The starting design, a 117-residue nanobody, sat against a DUF551 domain-containing protein from Aggregatibacter actinomycetemcomitans using all three CDR loops. The structures and binding effects described here were all computed, not measured.

Target sequence: MAKNNGWIKCSDRLPENWSEVLFAIKTSESESGWLIRTGSYFDDGLEFCSFDGVQFEGVTHWKPLPKPPIDYLL

Starting nanobody: EVQLVESGGGLVQPGRSLTLSCAASGSIISGLIMGWYRQAPGKQRELVAAIAPRGTNYADSVKGRFTISRDNAKNSIYLQMNSLRPEDTALYYCARIVSFYYGLIYWGQGTQVTVSS

In silico complex, binder last:
């Protein structure tokens, strides 16, 4: 499971249409070298949009969203 | 915080058409995923249609009959319902869908649609 920390290259496989994912863009503006956001993928235009409605270009990697914590409900 | 007000529900005969409207305030919706849900008596609330900046998605039961649209100037979405059937009878809710996966959805009050002879 830990291959590439669970990140999938967009060049290898894109998410299904309307799926919600973490997505990553290479950037020089962060210590990790990555900008990471949560949002939706739409195959019309091959686009990723954050949950707050911002469209992103240059996305190279994505992965499934994490399950929410369960200890908050206890 | 977004506030959603639905209108346009009513009693209609089978085979007729109805247009639902949803006016949003407190937030501009033009970049956001919005949708319509419905809840029939004794059933769970279900997604009917969703609209994103560049695309729409519909429940199989309404494809070809219902159309979701957005008017950014009026900060509103609409649901055109054609060829209505008794099984479309439900309380229809406008929704701002932040995340389907996490269930983060802001709801309106709902507008009743009744399809009956």
């Amino acid at each position: 499971m830990a291959k590439n920390n669970g990140w999938i290259k967009c060049s290898d496989r894109l998410p299904e249409n309307w799926s919600e994912v973490l997505f990553a863009i290479k950037t020089s503006e962060s210590e990790s070298g990555w900008l990471i956001r949560t949002g939706s993928y739409f195959d019309d235009g091959l686009e990723f949009c954050s949950f707050d409605g911002v469209q992103f270009e240059g996305v190279t990697h994505w992965k499934p969203l994490p399950k929410p914590p369960i200890d908050y409900l206890l | 915080e977004v506030q959603l007000v639905e209108s346009g529900g009513g009693l209609v005969q089978p085979g007729r058409s109805l247009t639902l409207s949803c006016a949003a305030s407190g937030s501009i919706i033009s970049g956001l995923i919005m949708g319509w849900y419905r809840q029939a008596p004794g059933k769970q609330r279900e997604l009917v249609a969703a609209i994103a900046p560049r695309g729409t998605n519909y429940a199989d039961s309404v494809k070809g009959r219902f159309t979701i649209s957005r008017d950014n100037a009026k900060n509103s979405i609409y649901l055109q319902m054609n060829s209505l059937r008794p099984e479309d009878t439900a309380l229809y809710y406008c929704a701002r869908i932040v995340s389907f996966y996490y269930g983060l959805i802001y709801w309106g009050q709902g507008t009743q649609v009744t399809v009956s002879s």

Numbering is sequential along each chain, with no antibody scheme. The nanobody's I33 in CDR1 and A50, A52 and N57 in CDR2 covered an aromatic patch formed by target W18 and F42, while its R54 paired with target E47. CDR3, from R96 to Y102, lay across target F51, W18 and E20 and reached the target loop spanning L65 to P68. Each mutant was built on the best design so far, the baseline, and compared with it.

The first mutant carried A52F, replacing an alanine that rested against target W18 and F42. Checked in silico, it looked like a major downgrade. The complex could not be modelled with confidence, so I can only infer that a phenyl ring had no room where the methyl had fitted.

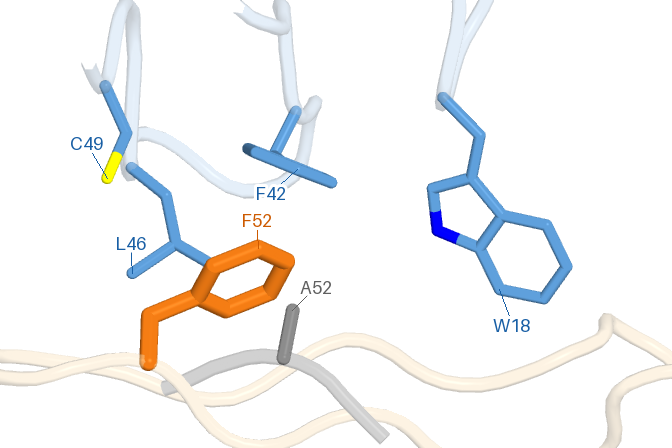
A52F beside target W18 and F42, with the old side chain in gray, the new one in orange and target residues in blue. Only one of the repeated predictions is pictured each time, with dashes for its possible hydrogen bonds; the discussion ignores those that don't recur across predictions.

S99R replaced a CDR3 serine that hydrogen-bonded to target E20 and touched target F51. It seemed to leave predicted affinity far lower. Again no reliable placement emerged. Arginine can pair with glutamate, but it was probably too long for this site.

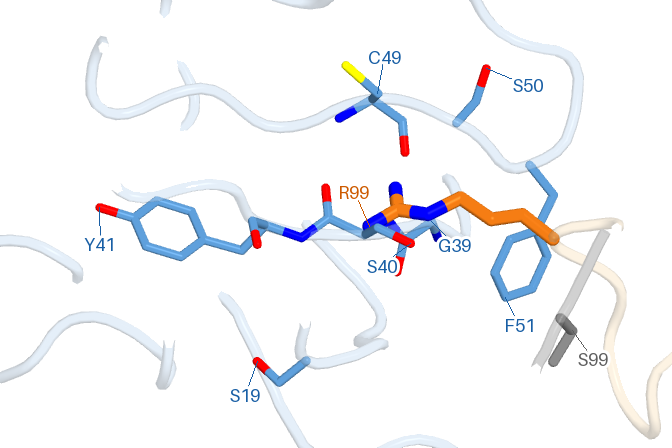
S99R laid onto the earlier design's pose, near target S40, Y41 and F51.

Y101L changed a CDR3 tyrosine that lay on target L65 and bonded through its backbone to target E20. Versus the baseline, this mutant was predicted to be the stronger binder, and it was carried forward. Leucine kept both contacts and added target K67, while binder R54 picked up target L46. A branched aliphatic group may have fitted the nonpolar parts of L65 and K67 better than a flat ring.

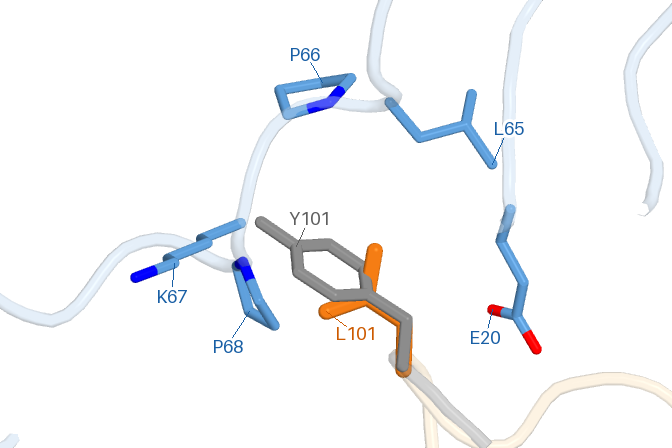
Y101L with target E20, L65 and K67.

In CDR1, I33Y replaced an isoleucine then touching target W18 and F42. The computed result looked like a downgrade. Tyrosine met the same two rings and binder L101 gained target P68, but binder R54 lost its contacts with target D44 and L46. The extra bulk may have nudged CDR2 out of position.

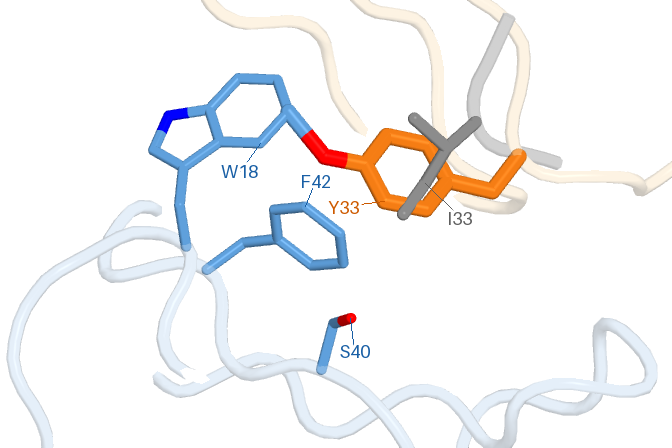
I33Y with target W18, S40 and F42.

L101V shortened the leucine lying against target L65 and K67. This appeared to lower modelled affinity, so leucine stayed. Valine kept the backbone bond to target E20 and touched E20 and L65, but no longer K67; binder R54 traded target L46 for a salt bridge to target E47. Leucine's extra reach probably mattered.

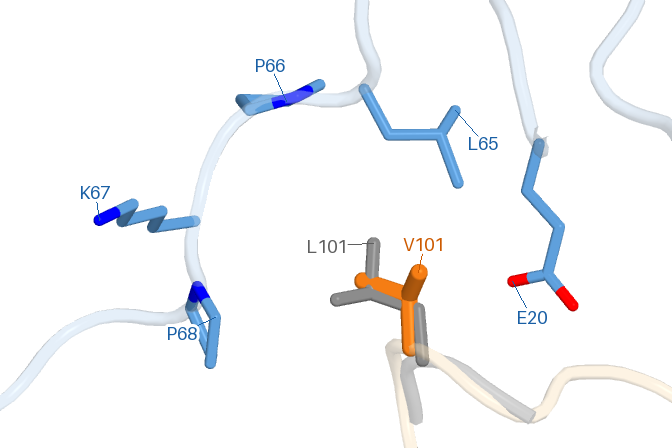
L101V with target E20, L65 and K67.

G55S added a side chain to a CDR2 glycine that only grazed target W18 and D44. The mutant was expected to bind more strongly than the baseline, and took its place. Serine nestled against W18 and hydrogen-bonded to it, while its backbone bonded to D44. This small polar filling presumably outweighed the loss of binder R54's contact with target L46.

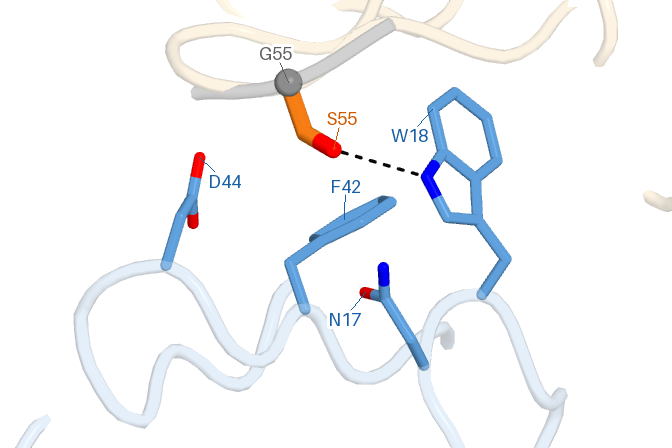
G55S with target W18, F42 and D44.

With L101 and S55 in place, Y102V replaced the CDR3 tyrosine that lay on target L65 and P68 and hydrogen-bonded to the backbone of target P66. In silico, this was a severe step down. Valine held no consistent contact with the target, probably because it lacked both the ring's reach and the hydroxyl.

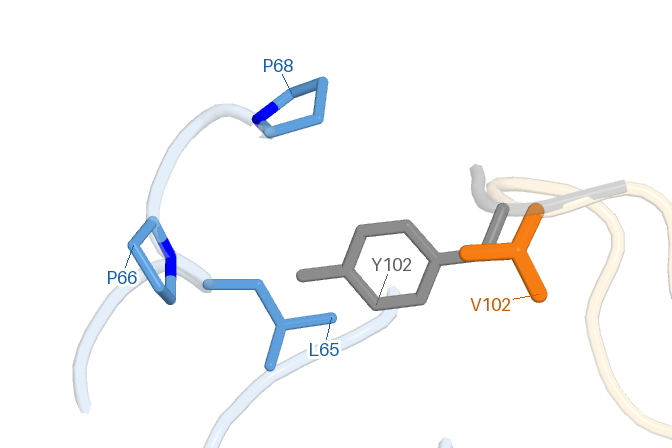
Y102V with target L65, P66 and P68.

G31S altered a CDR1 glycine that brushed target C49 and G53. It seemed to leave predicted affinity about where it was, and glycine stayed. Serine bonded to the backbone of G53, and binder F100 gained packing against target E20. The new hydrogen bond may merely have replaced one to water.

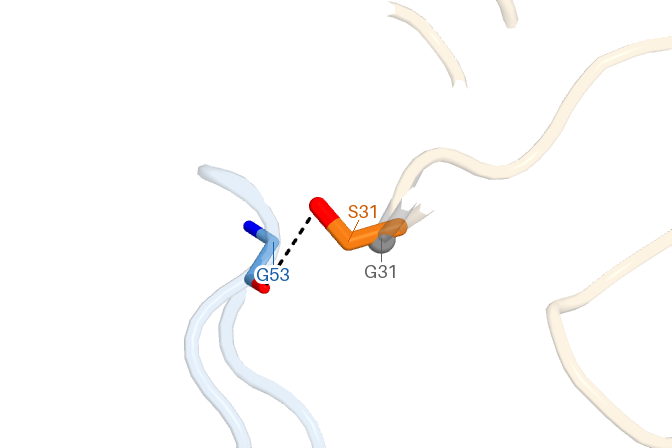
G31S beside target G53.

S99V returned to the serine that bonded to target E20 and touched target F51. Against the baseline, it was modelled as the weaker binder. Valine still met F51 but could not make the hydrogen bond, and binder V98 and F100 lost their packing on target F51 and W18, respectively. The carboxylate apparently needed a polar partner here.

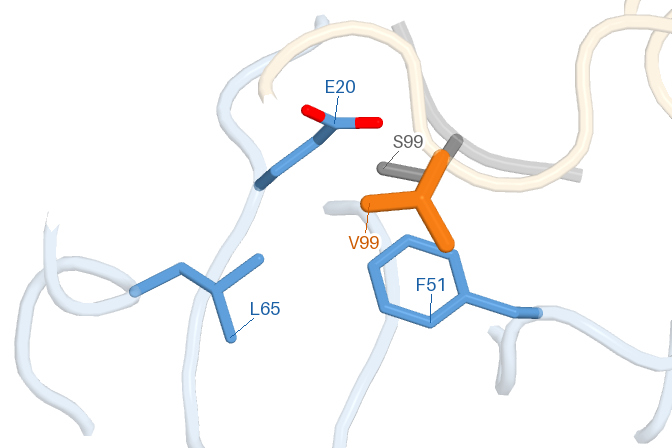
S99V with target E20, F51 and L65.

T56L replaced a CDR2 threonine in only glancing contact with target W18. Computationally, it looked like a wash and was not kept. Leucine engaged W18 no more than threonine had, suggesting that this side chain lay largely outside the interface.

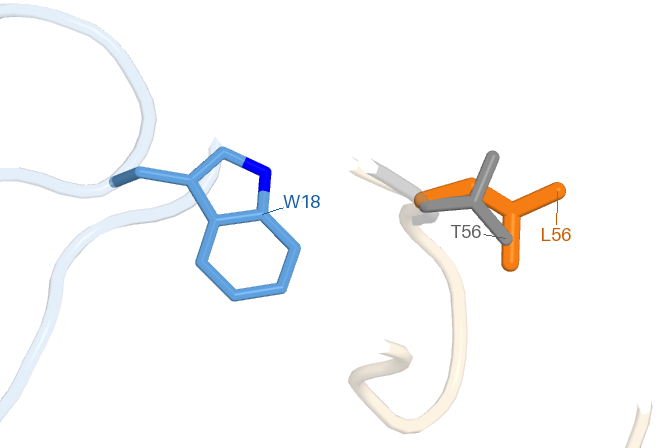
T56L beside target W18.

P53R changed a CDR2 proline that skimmed target E47 and Q55. The replacement appeared to raise predicted affinity, and it joined L101 and S55 in the baseline. Arginine lay along both residues and formed a salt bridge with E47. Binder L32, R54 and S55 also gained packing on target D52, E47 and F42, respectively. A long cation plausibly suited this acidic surface, though removing proline may also have relaxed the loop.

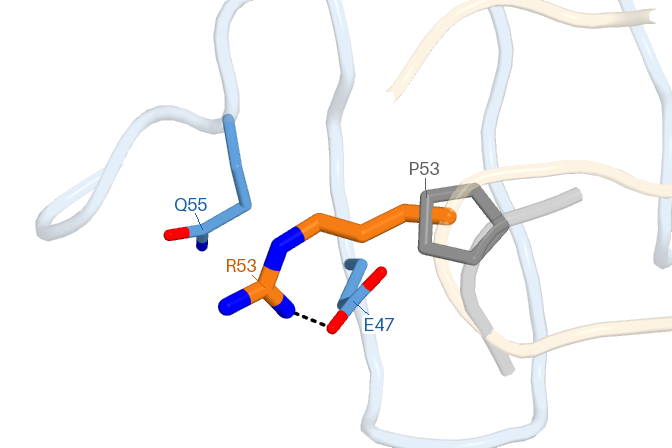
P53R with target E47 and Q55.

Next door, R54D reversed the charge of an arginine that contacted target D44, G45 and E47 and formed its own salt bridge with E47. Compared with the baseline, this was predicted to be the weaker binder. Aspartate scarcely reached D44, and binder R53 lost both its salt bridge and its contact with target Q55. A short acid facing two target acids was probably repelled, disturbing its neighbor too.

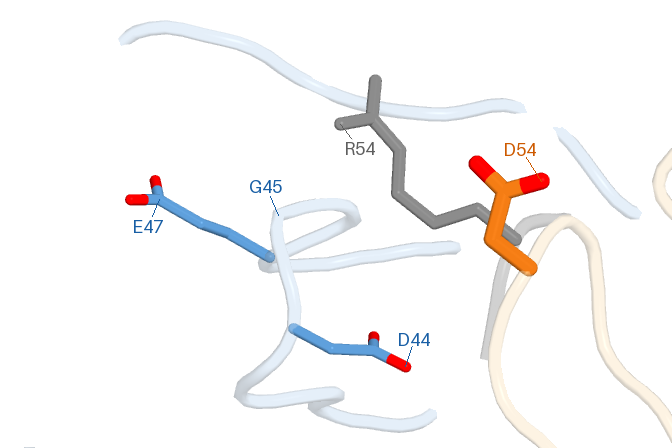
R54D with target D44, G45 and E47.

R53G removed the side chain that spanned target E47 and Q55. Checked in the model, it looked like a downgrade. Glycine only brushed target L46, binder R54 lost its hold on E47, and binder L32 came off target D52. Since glycine would also relieve proline's constraint, the earlier gain likely depended on the arginine side chain itself.

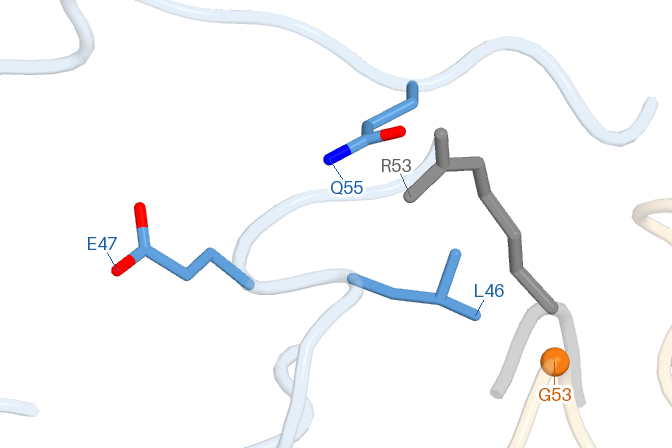
R53G with target L46, E47 and Q55.

F100G stripped the ring from a CDR3 residue that leaned on target W18 and bonded through its backbone to target E20. Computed affinity seemed to fall. The backbone bond survived, but the ring contact went, and binder I33 also lost W18. I took this to mean that phenylalanine helped organize the nonpolar cluster around the tryptophan.

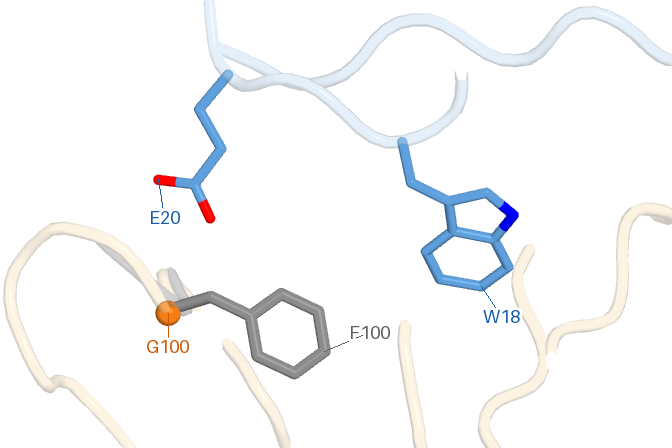
F100G with target W18 and E20.

Y102M revisited the tyrosine that covered target L65 and P68 and bonded to the backbone of target P66. The mutant was expected to bind more weakly than the baseline. Methionine lost those contacts and made only a faint one with target F51. Together with valine's result, this suggested that hydrophobicity alone was insufficient, though neither mutant separated the ring's contribution from the hydroxyl's.

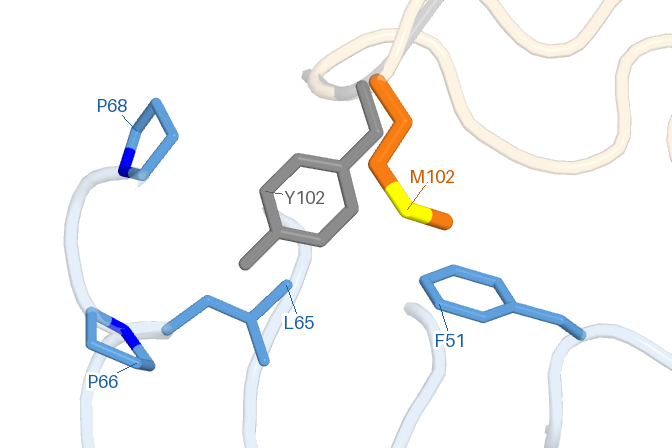
Y102M with target F51, L65, P66 and P68.

V98L lengthened a CDR3 valine that sat against target F51. In silico, it came out as a step down. Despite its size, leucine hardly met F51, while binder L32 lost target D52 and binder I33 lost target W18. Valine's compact shape probably let CDR3 and CDR1 settle together.

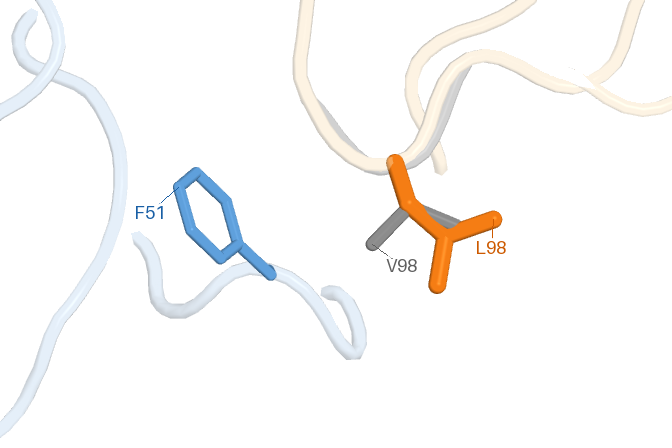
V98L beside target F51.

S99T added a methyl to the serine contacting target E20 and F51. This seemed to leave modelled affinity about unchanged, so serine remained. Threonine kept the hydrogen bond and the packing, although binder V98 lost F51. As the similarly shaped valine had fared worse than serine, a hydroxyl on a small side chain was probably what counted.

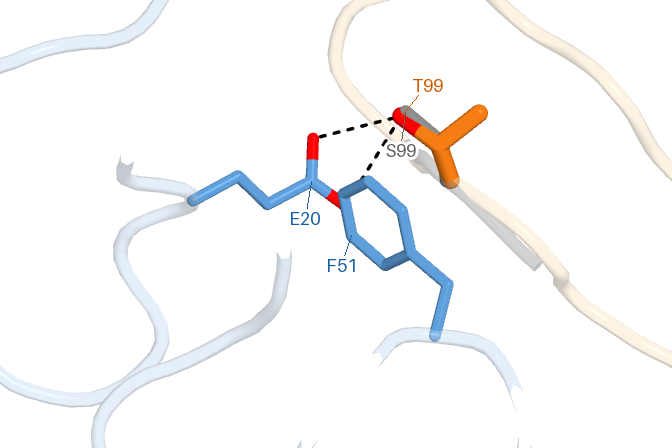
S99T with target E20 and F51.

The best design of the series combined P53R, G55S and Y101L. It was predicted to bind far better than the starting nanobody, and its interface was modelled with confidence.

Final nanobody: EVQLVESGGGLVQPGRSLTLSCAASGSIISGLIMGWYRQAPGKQRELVAAIARRSTNYADSVKGRFTISRDNAKNSIYLQMNSLRPEDTALYYCARIVSFLYGLIYWGQGTQVTVSS

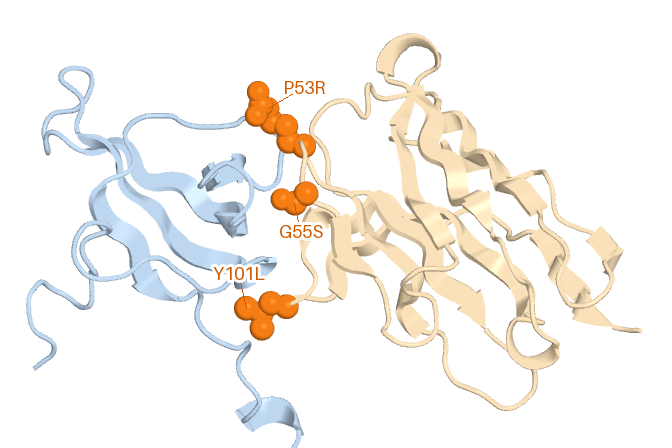
The whole final complex, with the target in pale blue, the nanobody in pale orange and the side chains that differ from the start as orange spheres.

Around target W18 and F42, the predictions favored a closely fitted set of binder residues: isoleucine at 33, a tiny side chain at 52, serine at 55 and an aromatic ring at 100. S55 touched both target rings in the final model, though its earlier hydrogen bonds were no longer evident, so its value may have lain partly in filling space. Facing the acidic stretch from target D44 to E47, they favored arginines at binder positions 53 and 54, both paired with E47.

In CDR3, they favored compact valine at 98 against target F51, serine or threonine at 99 to bond with target E20, leucine at 101 against target L65, and tyrosine at 102 to cover the target's L65 to P68 loop and bond to its backbone. The replacements tried at peripheral binder positions 31 and 56 made little difference. The models argued against an acid at 54, glycine at 53 or 100, extra bulk at 33 or 98 and loss of the hydroxyl at 99, and most strongly against large side chains at 52 or 99 and cutting the tyrosine at 102 down to valine.